Researcher: The target is the bacterial putative ribosomal N-acetyltransferase YdaF: MIIITEWAILLKETDECIGQIAYFLVDNNNHLAEIEYRIGRNFQRKGLATEATKAVIQFGFSKMNLHKVQICHKSTNIPSRKVIEKCGFIYEGTLRDFFYMDSQYVDRLYYSILIDEFKSR

The starting design is an 83-residue minibinder: SPEIDISLATITLRNILPVFDGGFDSAARLARMTPEERAAHRRRTRRAIRQLLARSERGELPSNDDGGRSDILVARLRAALAQ

Folding the sequences together gives this model.
């Protein structure tokens, strides 16, 4: 059976595509995968990224035999931090000075959720 | 061997549970569709891919992490559309 790990995000009301979400990295040997998403700027702050991410987490644990799902954001990306926190991800660590942008160095922050934490929600 | 298919599927927000019962572009879901349903699904998916590429070209599709991953995702979308 082929397992799909990449999705276009559509609004039910309009059938408009507003973004995409994927398991960008998948490690089947360690039952671990990492989520990446892109959401149109005019569709942010409406709970849509949170809804899509929660659905993909559920898919990962129920269909992909995952133990752990991870996600990251650059430190300046506060909207994504809020989405990640609302999905119940737990802070795990910081990759210091990971990005060089706008003449400065920016951290990458990693979060994760384990299957037992997901089930206890 | 179990392979992860990178083909694009769709998620419909605000009532997504029926969509996530294995109903994205999985072999099991496609096998349950009539020819008309498969054609409509293919058209819907290809339209979504074109909309994603257009937003990405306009710089209107920021990511949670940003940077080089967007280029890889764009390349995957273009490959899927060529199918």
């Amino acid at each position: 059976m082929i397992i799909i790990t990449e999705w276009a995000i559509l609004l039910k009301e309009t059938d408009e595509c507003i973004g995409q979400i994927a398991y960008f990295l998948v490690d089947n040997n360690n039952h671990l995968a990492e989520i990446e998403y892109r959401i149109g700027r005019n569709f942010q702050r409406k709970g849509l990224a949170t809804e899509a991410t929660k659905a993909v987490i559920q898919f990962g644990f129920s269909k992909m035999n995952l133990h752990k799902v991870q996600i990251c954001h650059k430190s300046t990306n506060i909207p994504s931090r809020k989405v990640i926190e609302k999905c119940g991800f737990i802070y795990e660590g910081t990759l210091r000075d990971f990005f060089y942008m706008d003449s400065q160095y920016v951290d990458r922050l990693y979060y994760s959720i384990l299957i037992d934490e997901f089930k206890s929600r | 061997s179990p392979e992860i298919d990178i083909s694009l599927a769709t998620i419909t927000l605000r009532n997504i549970l029926p969509v996530f019962d294995g109903g994205f572009d999985s072999a099991a879901r496609l096998a349950r569709m009539t020819p008309e349903e498969r054609a409509a699904h293919r058209r819907r998916t290809r339209r979504a891919i074109r909309q994603l590429l257009a937003r990405s070209e306009r710089g209107e599709l920021p990511s949670n992490d940003d940077g080089g991953r967007s280029d890889i995702l764009v390349a995957r979308l273009r490959a899927a559309l060529a199918q």

Where does it sit?

Modeller: Its early strands and loops lie by the target's strand around W7 and the helix carrying A52 and F59. Its second helix covers target D15 to Q20, its third strand and following loop track target E36 to R41, and its last helix rests on target F24. The structures are computed, so every effect on binding is a prediction, not a measurement.

Researcher: Each round modifies the parent, the best design so far. Does D25N, at a loop aspartate that just grazes target I4, hurt or help binding?

Modeller: Neither, by prediction, so the parent stays. The asparagine finds no stable partner, and binder D66 stops packing against target K74. The charge at 25 seems dispensable.

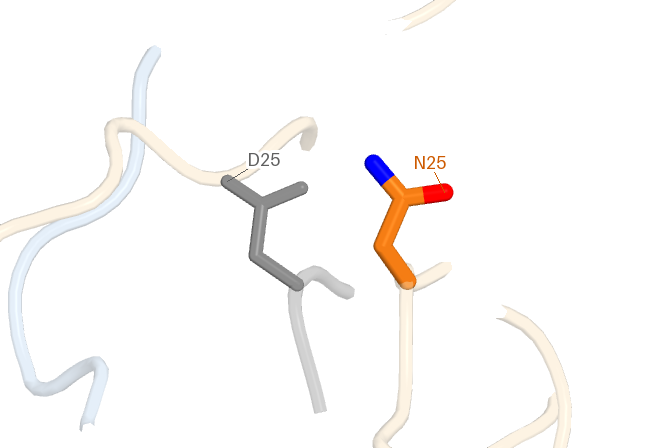
D25N, with the old binder overlaid on the new pose, the old side chain gray and the new orange; target residues, blue in close-ups, are too distant to appear here. Dashes in these pictures mark polar contacts in a single prediction; a bond that most other predictions lack is treated as absent in the text.

Researcher: Binder D5, in a loop, leans on target I2. Is D5N an upgrade?

Modeller: No, it's a predicted sideways move. The asparagine loses that contact, which apparently contributes little.

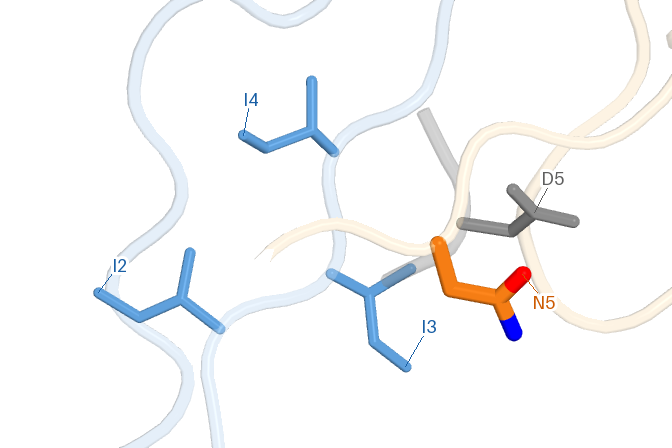
D5N beside target I2, I3 and I4.

Researcher: Binder T10, in the first strand, touches target L10. Should T10W be considered a downgrade?

Modeller: No, it's essentially a lateral move in the model. Tryptophan reaches target A8 as well as L10, but binder R44 comes off L10, so gain and loss may cancel.

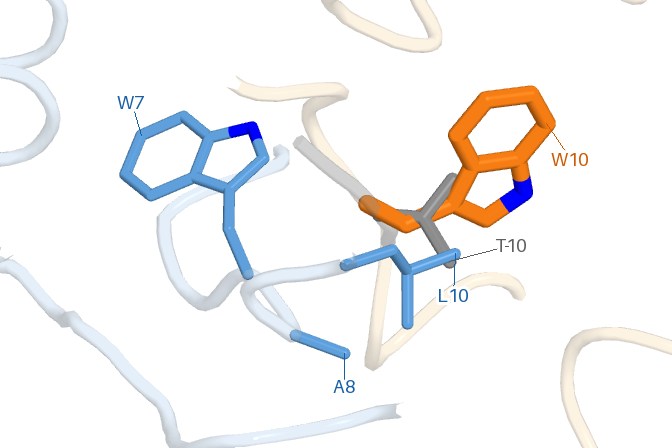
T10W with target W7, A8 and L10.

Researcher: In the binder's helices, R47 forms a salt bridge and hydrogen bond with target D15, and L73 sits against target Q20, F24 and R38. True or false: R47N+L73D binds less well than the parent.

Modeller: True, predicted binding falls. Asparagine only brushes target D15, aspartate holds no lasting contact, and the pose shifts. Losing an ion pair or putting charge where leucine was packed could each explain it.

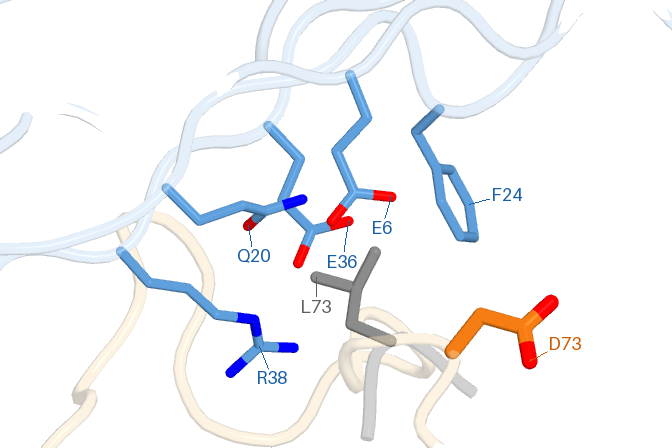
L73D among target Q20, F24, E36 and R38.

Researcher: Binder helix residue R44 touches target L10 and pairs with D15, while binder strand residue L61 lies against target R38 and I39. Does R44H+L61A hurt or help?

Modeller: It hurts predicted binding severely. Histidine hydrogen-bonds to target D15 without the salt bridge, and alanine hardly reaches target R38 to G40. Lost leucine bulk and lost charge are both plausible causes, and this round cannot separate them.

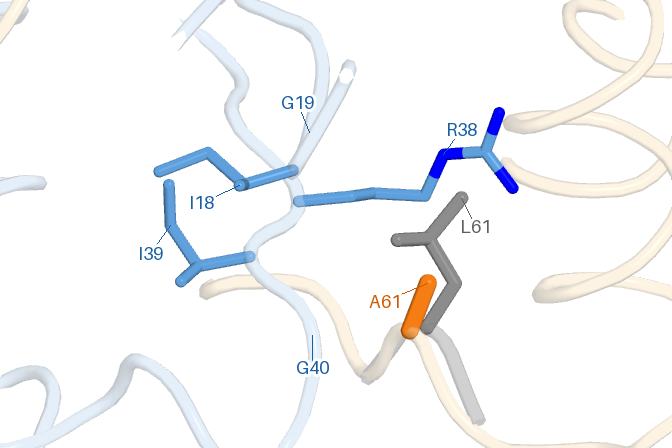
L61A near target R38, I39 and G40.

Researcher: Binder loop residue A9 makes backbone hydrogen bonds with target E6 and A8 and touches W7. Is A9E+L73F, which also changes the leucine on target Q20, F24 and R38, an upgrade?

Modeller: No, it's modelled as a sideways move. Glutamate disengages, while phenylalanine keeps target Q20 and R38. The pose shifts, and new backbone bonds from binder L13 and N15 to target K12 may compensate.

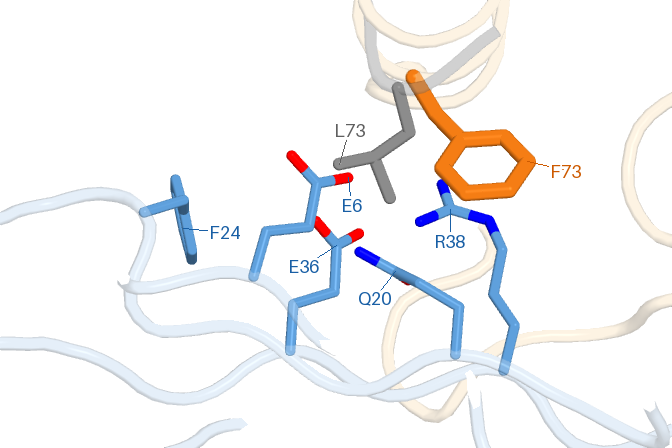
L73F among target Q20, F24 and R38.

Researcher: Binder strand residue T12 touches target K12. Binder loop residue D65 meets target C72 and salt-bridges R108, but lies near the like-charged E36. Is T12Q+D65Y a downgrade?

Modeller: Yes, a predicted downgrade. The pose moves, glutamine lets go of target K12, and tyrosine lies against target E36, C72, F99 and R108. That packing may not repay the lost salt bridge, though T12Q could share the blame.

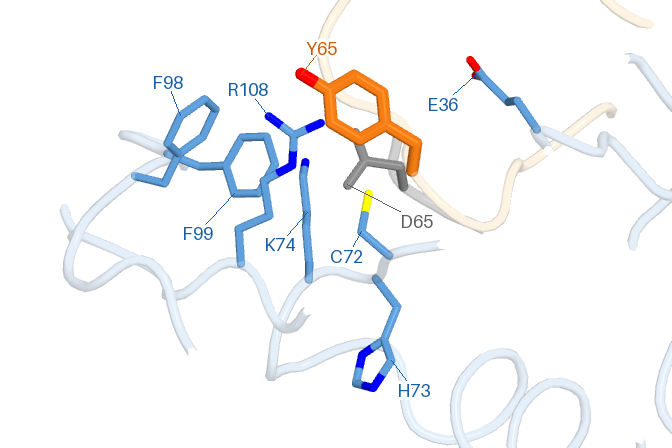
D65Y with target E36, C72, F99 and R108.

Researcher: Binder I16, in the second strand, has no stable contact, while R47 pairs with target D15. True or false: I16V+R47E weakens binding.

Modeller: False, it's expected to bind about as well. In a shifted pose, valine skims target E6 to A8 and glutamate leaves D15. That salt bridge looks expendable, which casts suspicion on L73D in the earlier pair.

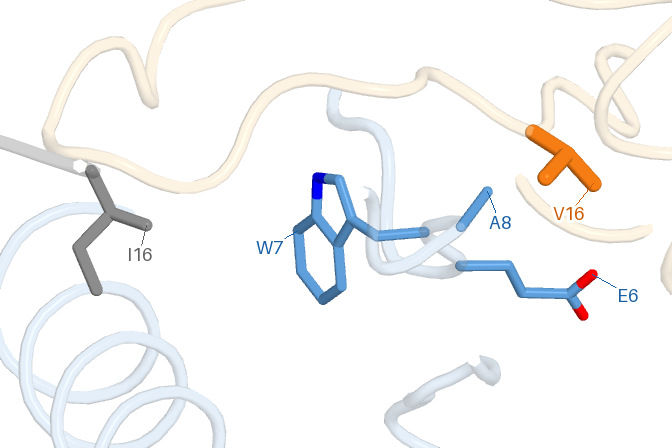
I16V near target E6, W7 and A8, with the old binder overlaid on the new pose.

Researcher: Binder P62, in the third strand, shares a backbone hydrogen bond with target I39 and touches R41. Does P62V hurt or help?

Modeller: It helps, by prediction, and this becomes the parent. Valine keeps both contacts and adds target Q44. The pose adjusts, and binder E60 gains a backbone bond with target R41. Valine's branched side chain favors extended strands, and it has the backbone NH that proline lacks, so it probably suits this pairing better.

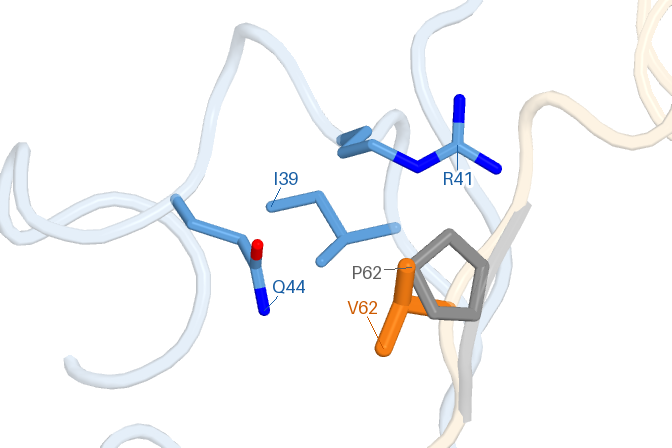
P62V with target I39, R41 and Q44.

Researcher: Binder loop residue E3 has no regular partner, and helix residue L77 only grazes target E6, Q20 and R38. Is E3F+L77I an upgrade over the new parent?

Modeller: No, it's a computed downgrade. Neither new side chain engages appreciably, and as the pose shifts, binder A48 leaves target C17 and binder R76 leaves target I4. Contacts at the replaced positions don't explain the decline.

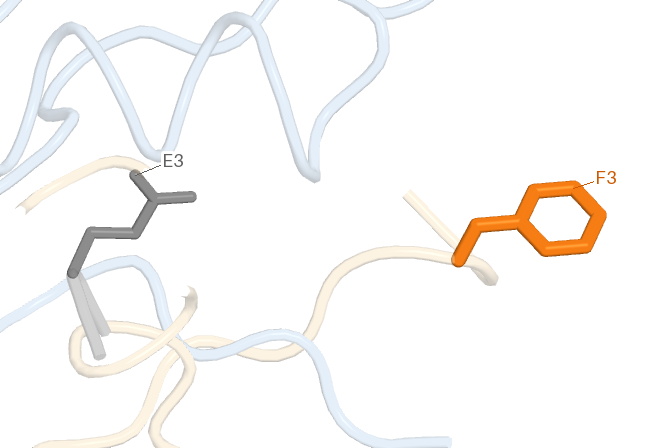
E3F, with the old binder overlaid on the new pose and no target residue near enough to draw.

Researcher: Binder L52, in the second helix, covers target C17, G19 and Q20, and V62 meets target I39, R41 and Q44. Should L52T+V62Y count as a downgrade?

Modeller: Yes, a large predicted one. Threonine retains only target Q20, while tyrosine keeps the I39 backbone bond and Q44 but loses R41. Threonine may be too small and polar, tyrosine too bulky, or both.

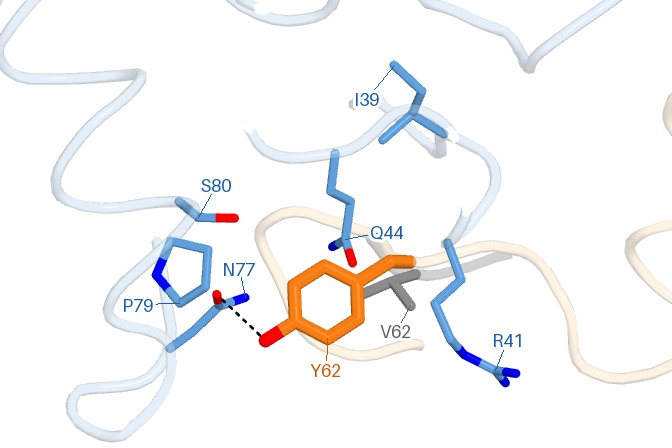
V62Y with target I39, R41, Q44 and N77.

Researcher: Binder strand residue I11 now only skims target I9, L10 and A52. Binder loop residue N64 hydrogen-bonds to target E36, Y37, C72 and N77. True or false: I11M+N64S falls short of the parent.

Modeller: True, it's predicted to bind less well. Methionine finds no lasting contact, and serine keeps target Y37 and N77 but loses E36 and C72. Serine may be too short to span that network, although its effect isn't isolated.

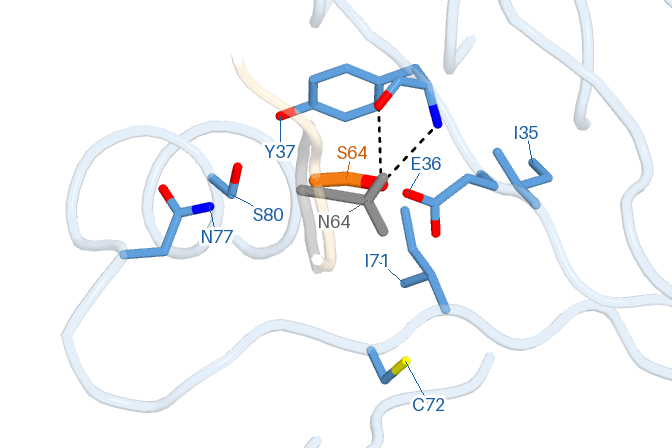
N64S among target E36, Y37, C72 and N77.

Researcher: Does N64H alone, replacing that same hydrogen-bonding asparagine, hurt or help?

Modeller: It hurts in the model. Histidine still bonds to target E36, Y37, C72 and N77, and its backbone adds S80, so the contacts offer no clear explanation. The pose shifts and the side-chain bond to target Y37's backbone disappears, suggesting that asparagine's exact geometry matters.

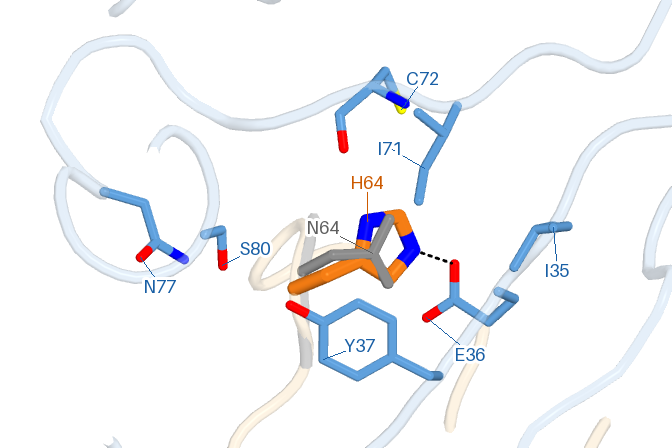
N64H among target E36, Y37, C72, N77 and S80.

Researcher: The binder's own F24, in a loop, rests on target F59. Is F24Q an upgrade?

Modeller: No, the prediction is a sideways move. Glutamine doesn't engage, the pose shifts, and binder R76 comes off target I4 and F24. The aromatic contact seems to add little in this parent.

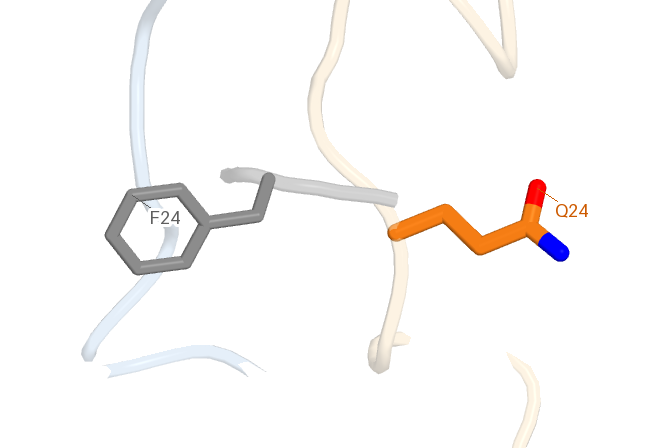
F24Q, with the old binder overlaid on the new pose and no target residue within drawing range.

Researcher: Binder P18 and D21, both in the second strand, make no consistent target contact. Should P18L+D21L be considered a downgrade?

Modeller: No, it's a predicted upgrade, and both replacements join P62V in the parent. Binder L18 nestles against target W7, I9 and A52. Binder L21 lies along target E6, W7 and A8 and forms a backbone bond with E6. Leucine suits this largely nonpolar patch. Removing proline may also regularize the strand, and removing aspartate may avoid repulsion from target E6, but neither replacement can be credited alone.

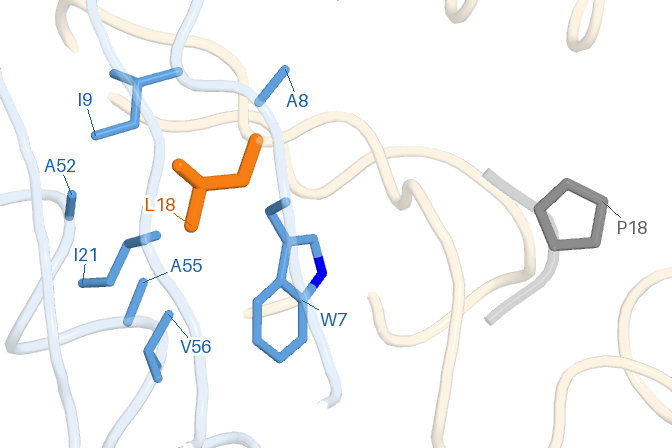
P18L near target W7, I9 and A52, with the old binder overlaid on the new pose.

Researcher: Binder Q51, in the second helix, touches target C17 and hydrogen-bonds to its backbone. True or false: Q51E no longer binds as well as this parent.

Modeller: False, modelled binding is about equal. Glutamate keeps both interactions, so the position appears to tolerate the charge.

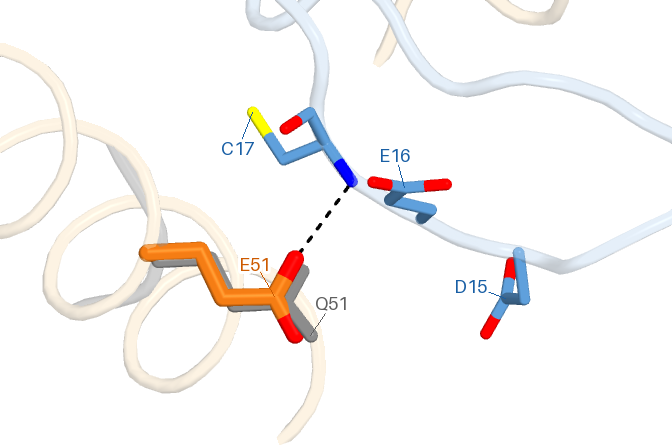
Q51E beside target D15, E16 and C17.

Researcher: Binder T12 now only brushes target K12. Does T12R hurt or help?

Modeller: Neither, by prediction. Arginine brings positive charge near that lysine, and binder R14 loses its backbone bond to it. Both side chains are flexible, which may soften the repulsion.

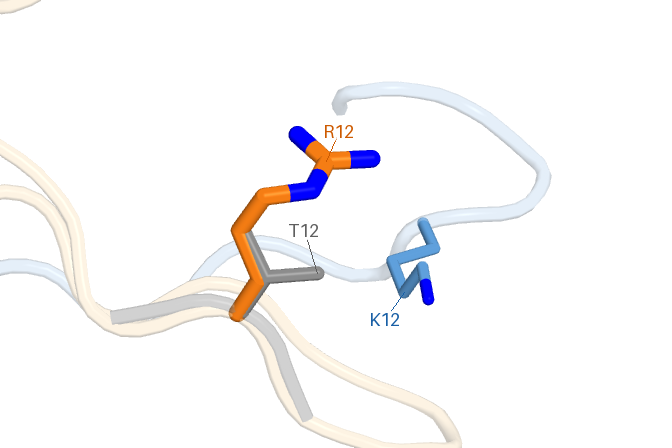
T12R beside target K12.

Researcher: Binder F20, in the second strand, now lies against target W7. Is F20L an upgrade?

Modeller: No, it's computed to be a sideways move. Leucine still meets target W7, suggesting a ring isn't required, although binder I6 and R29 lose target K63 and F59, respectively.

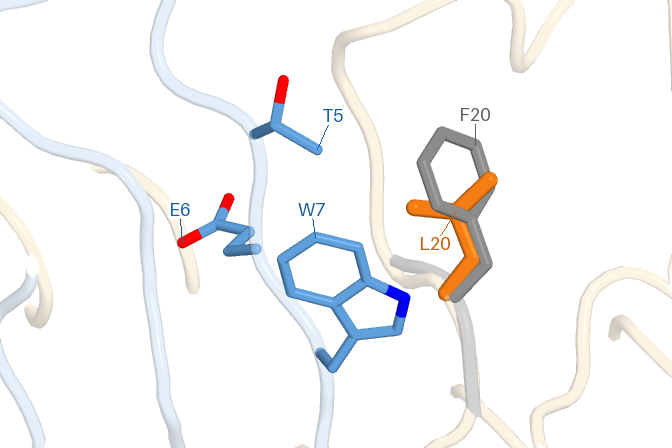
F20L with target T5, E6 and W7.

Researcher: Which design comes out best?

Modeller: The one carrying P18L+D21L+P62V. It is predicted to bind far better than the start, with a confidently modelled interface. Its sequence is: SPEIDISLATITLRNILLVFLGGFDSAARLARMTPEERAAHRRRTRRAIRQLLARSERGELVSNDDGGRSDILVARLRAALAQ

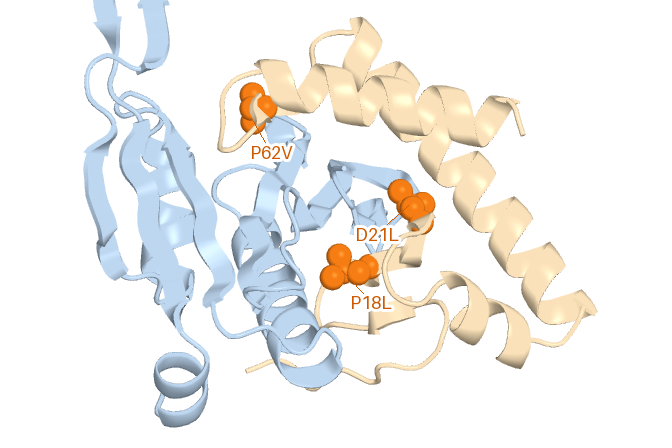
The final complex, with the target pale blue, the binder pale orange and the side chains changed by P18L+D21L+P62V as orange spheres.

Researcher: What does this target want from a binder?

Modeller: The predictions favor two binder strands that pair with the target's backbone and carry nonpolar side chains. One follows target E6 to L10, with leucines at binder 18 and 21 around target W7, and phenylalanine or leucine at 20. The other meets target R38 to Q44, with leucine at binder 61 and valine at 62. Both improvements include removing a strand proline.

Around these, the predictions favor keeping asparagine at binder 64 for its hydrogen bonds. Less certainly, since the evidence comes from paired replacements, they favor leucine at 52, a large hydrophobic residue at 73, and salt bridges from binder R44 to target D15 and binder D65 to target R108.

They argue against histidine at binder 64 and, with the same caution about pairs, against shrinking 52, 61 or 64, putting tyrosine at 62 or 65, or placing aspartate at 73. The charge changes at binder 5, 12, 25 and 51 bring no predicted gain.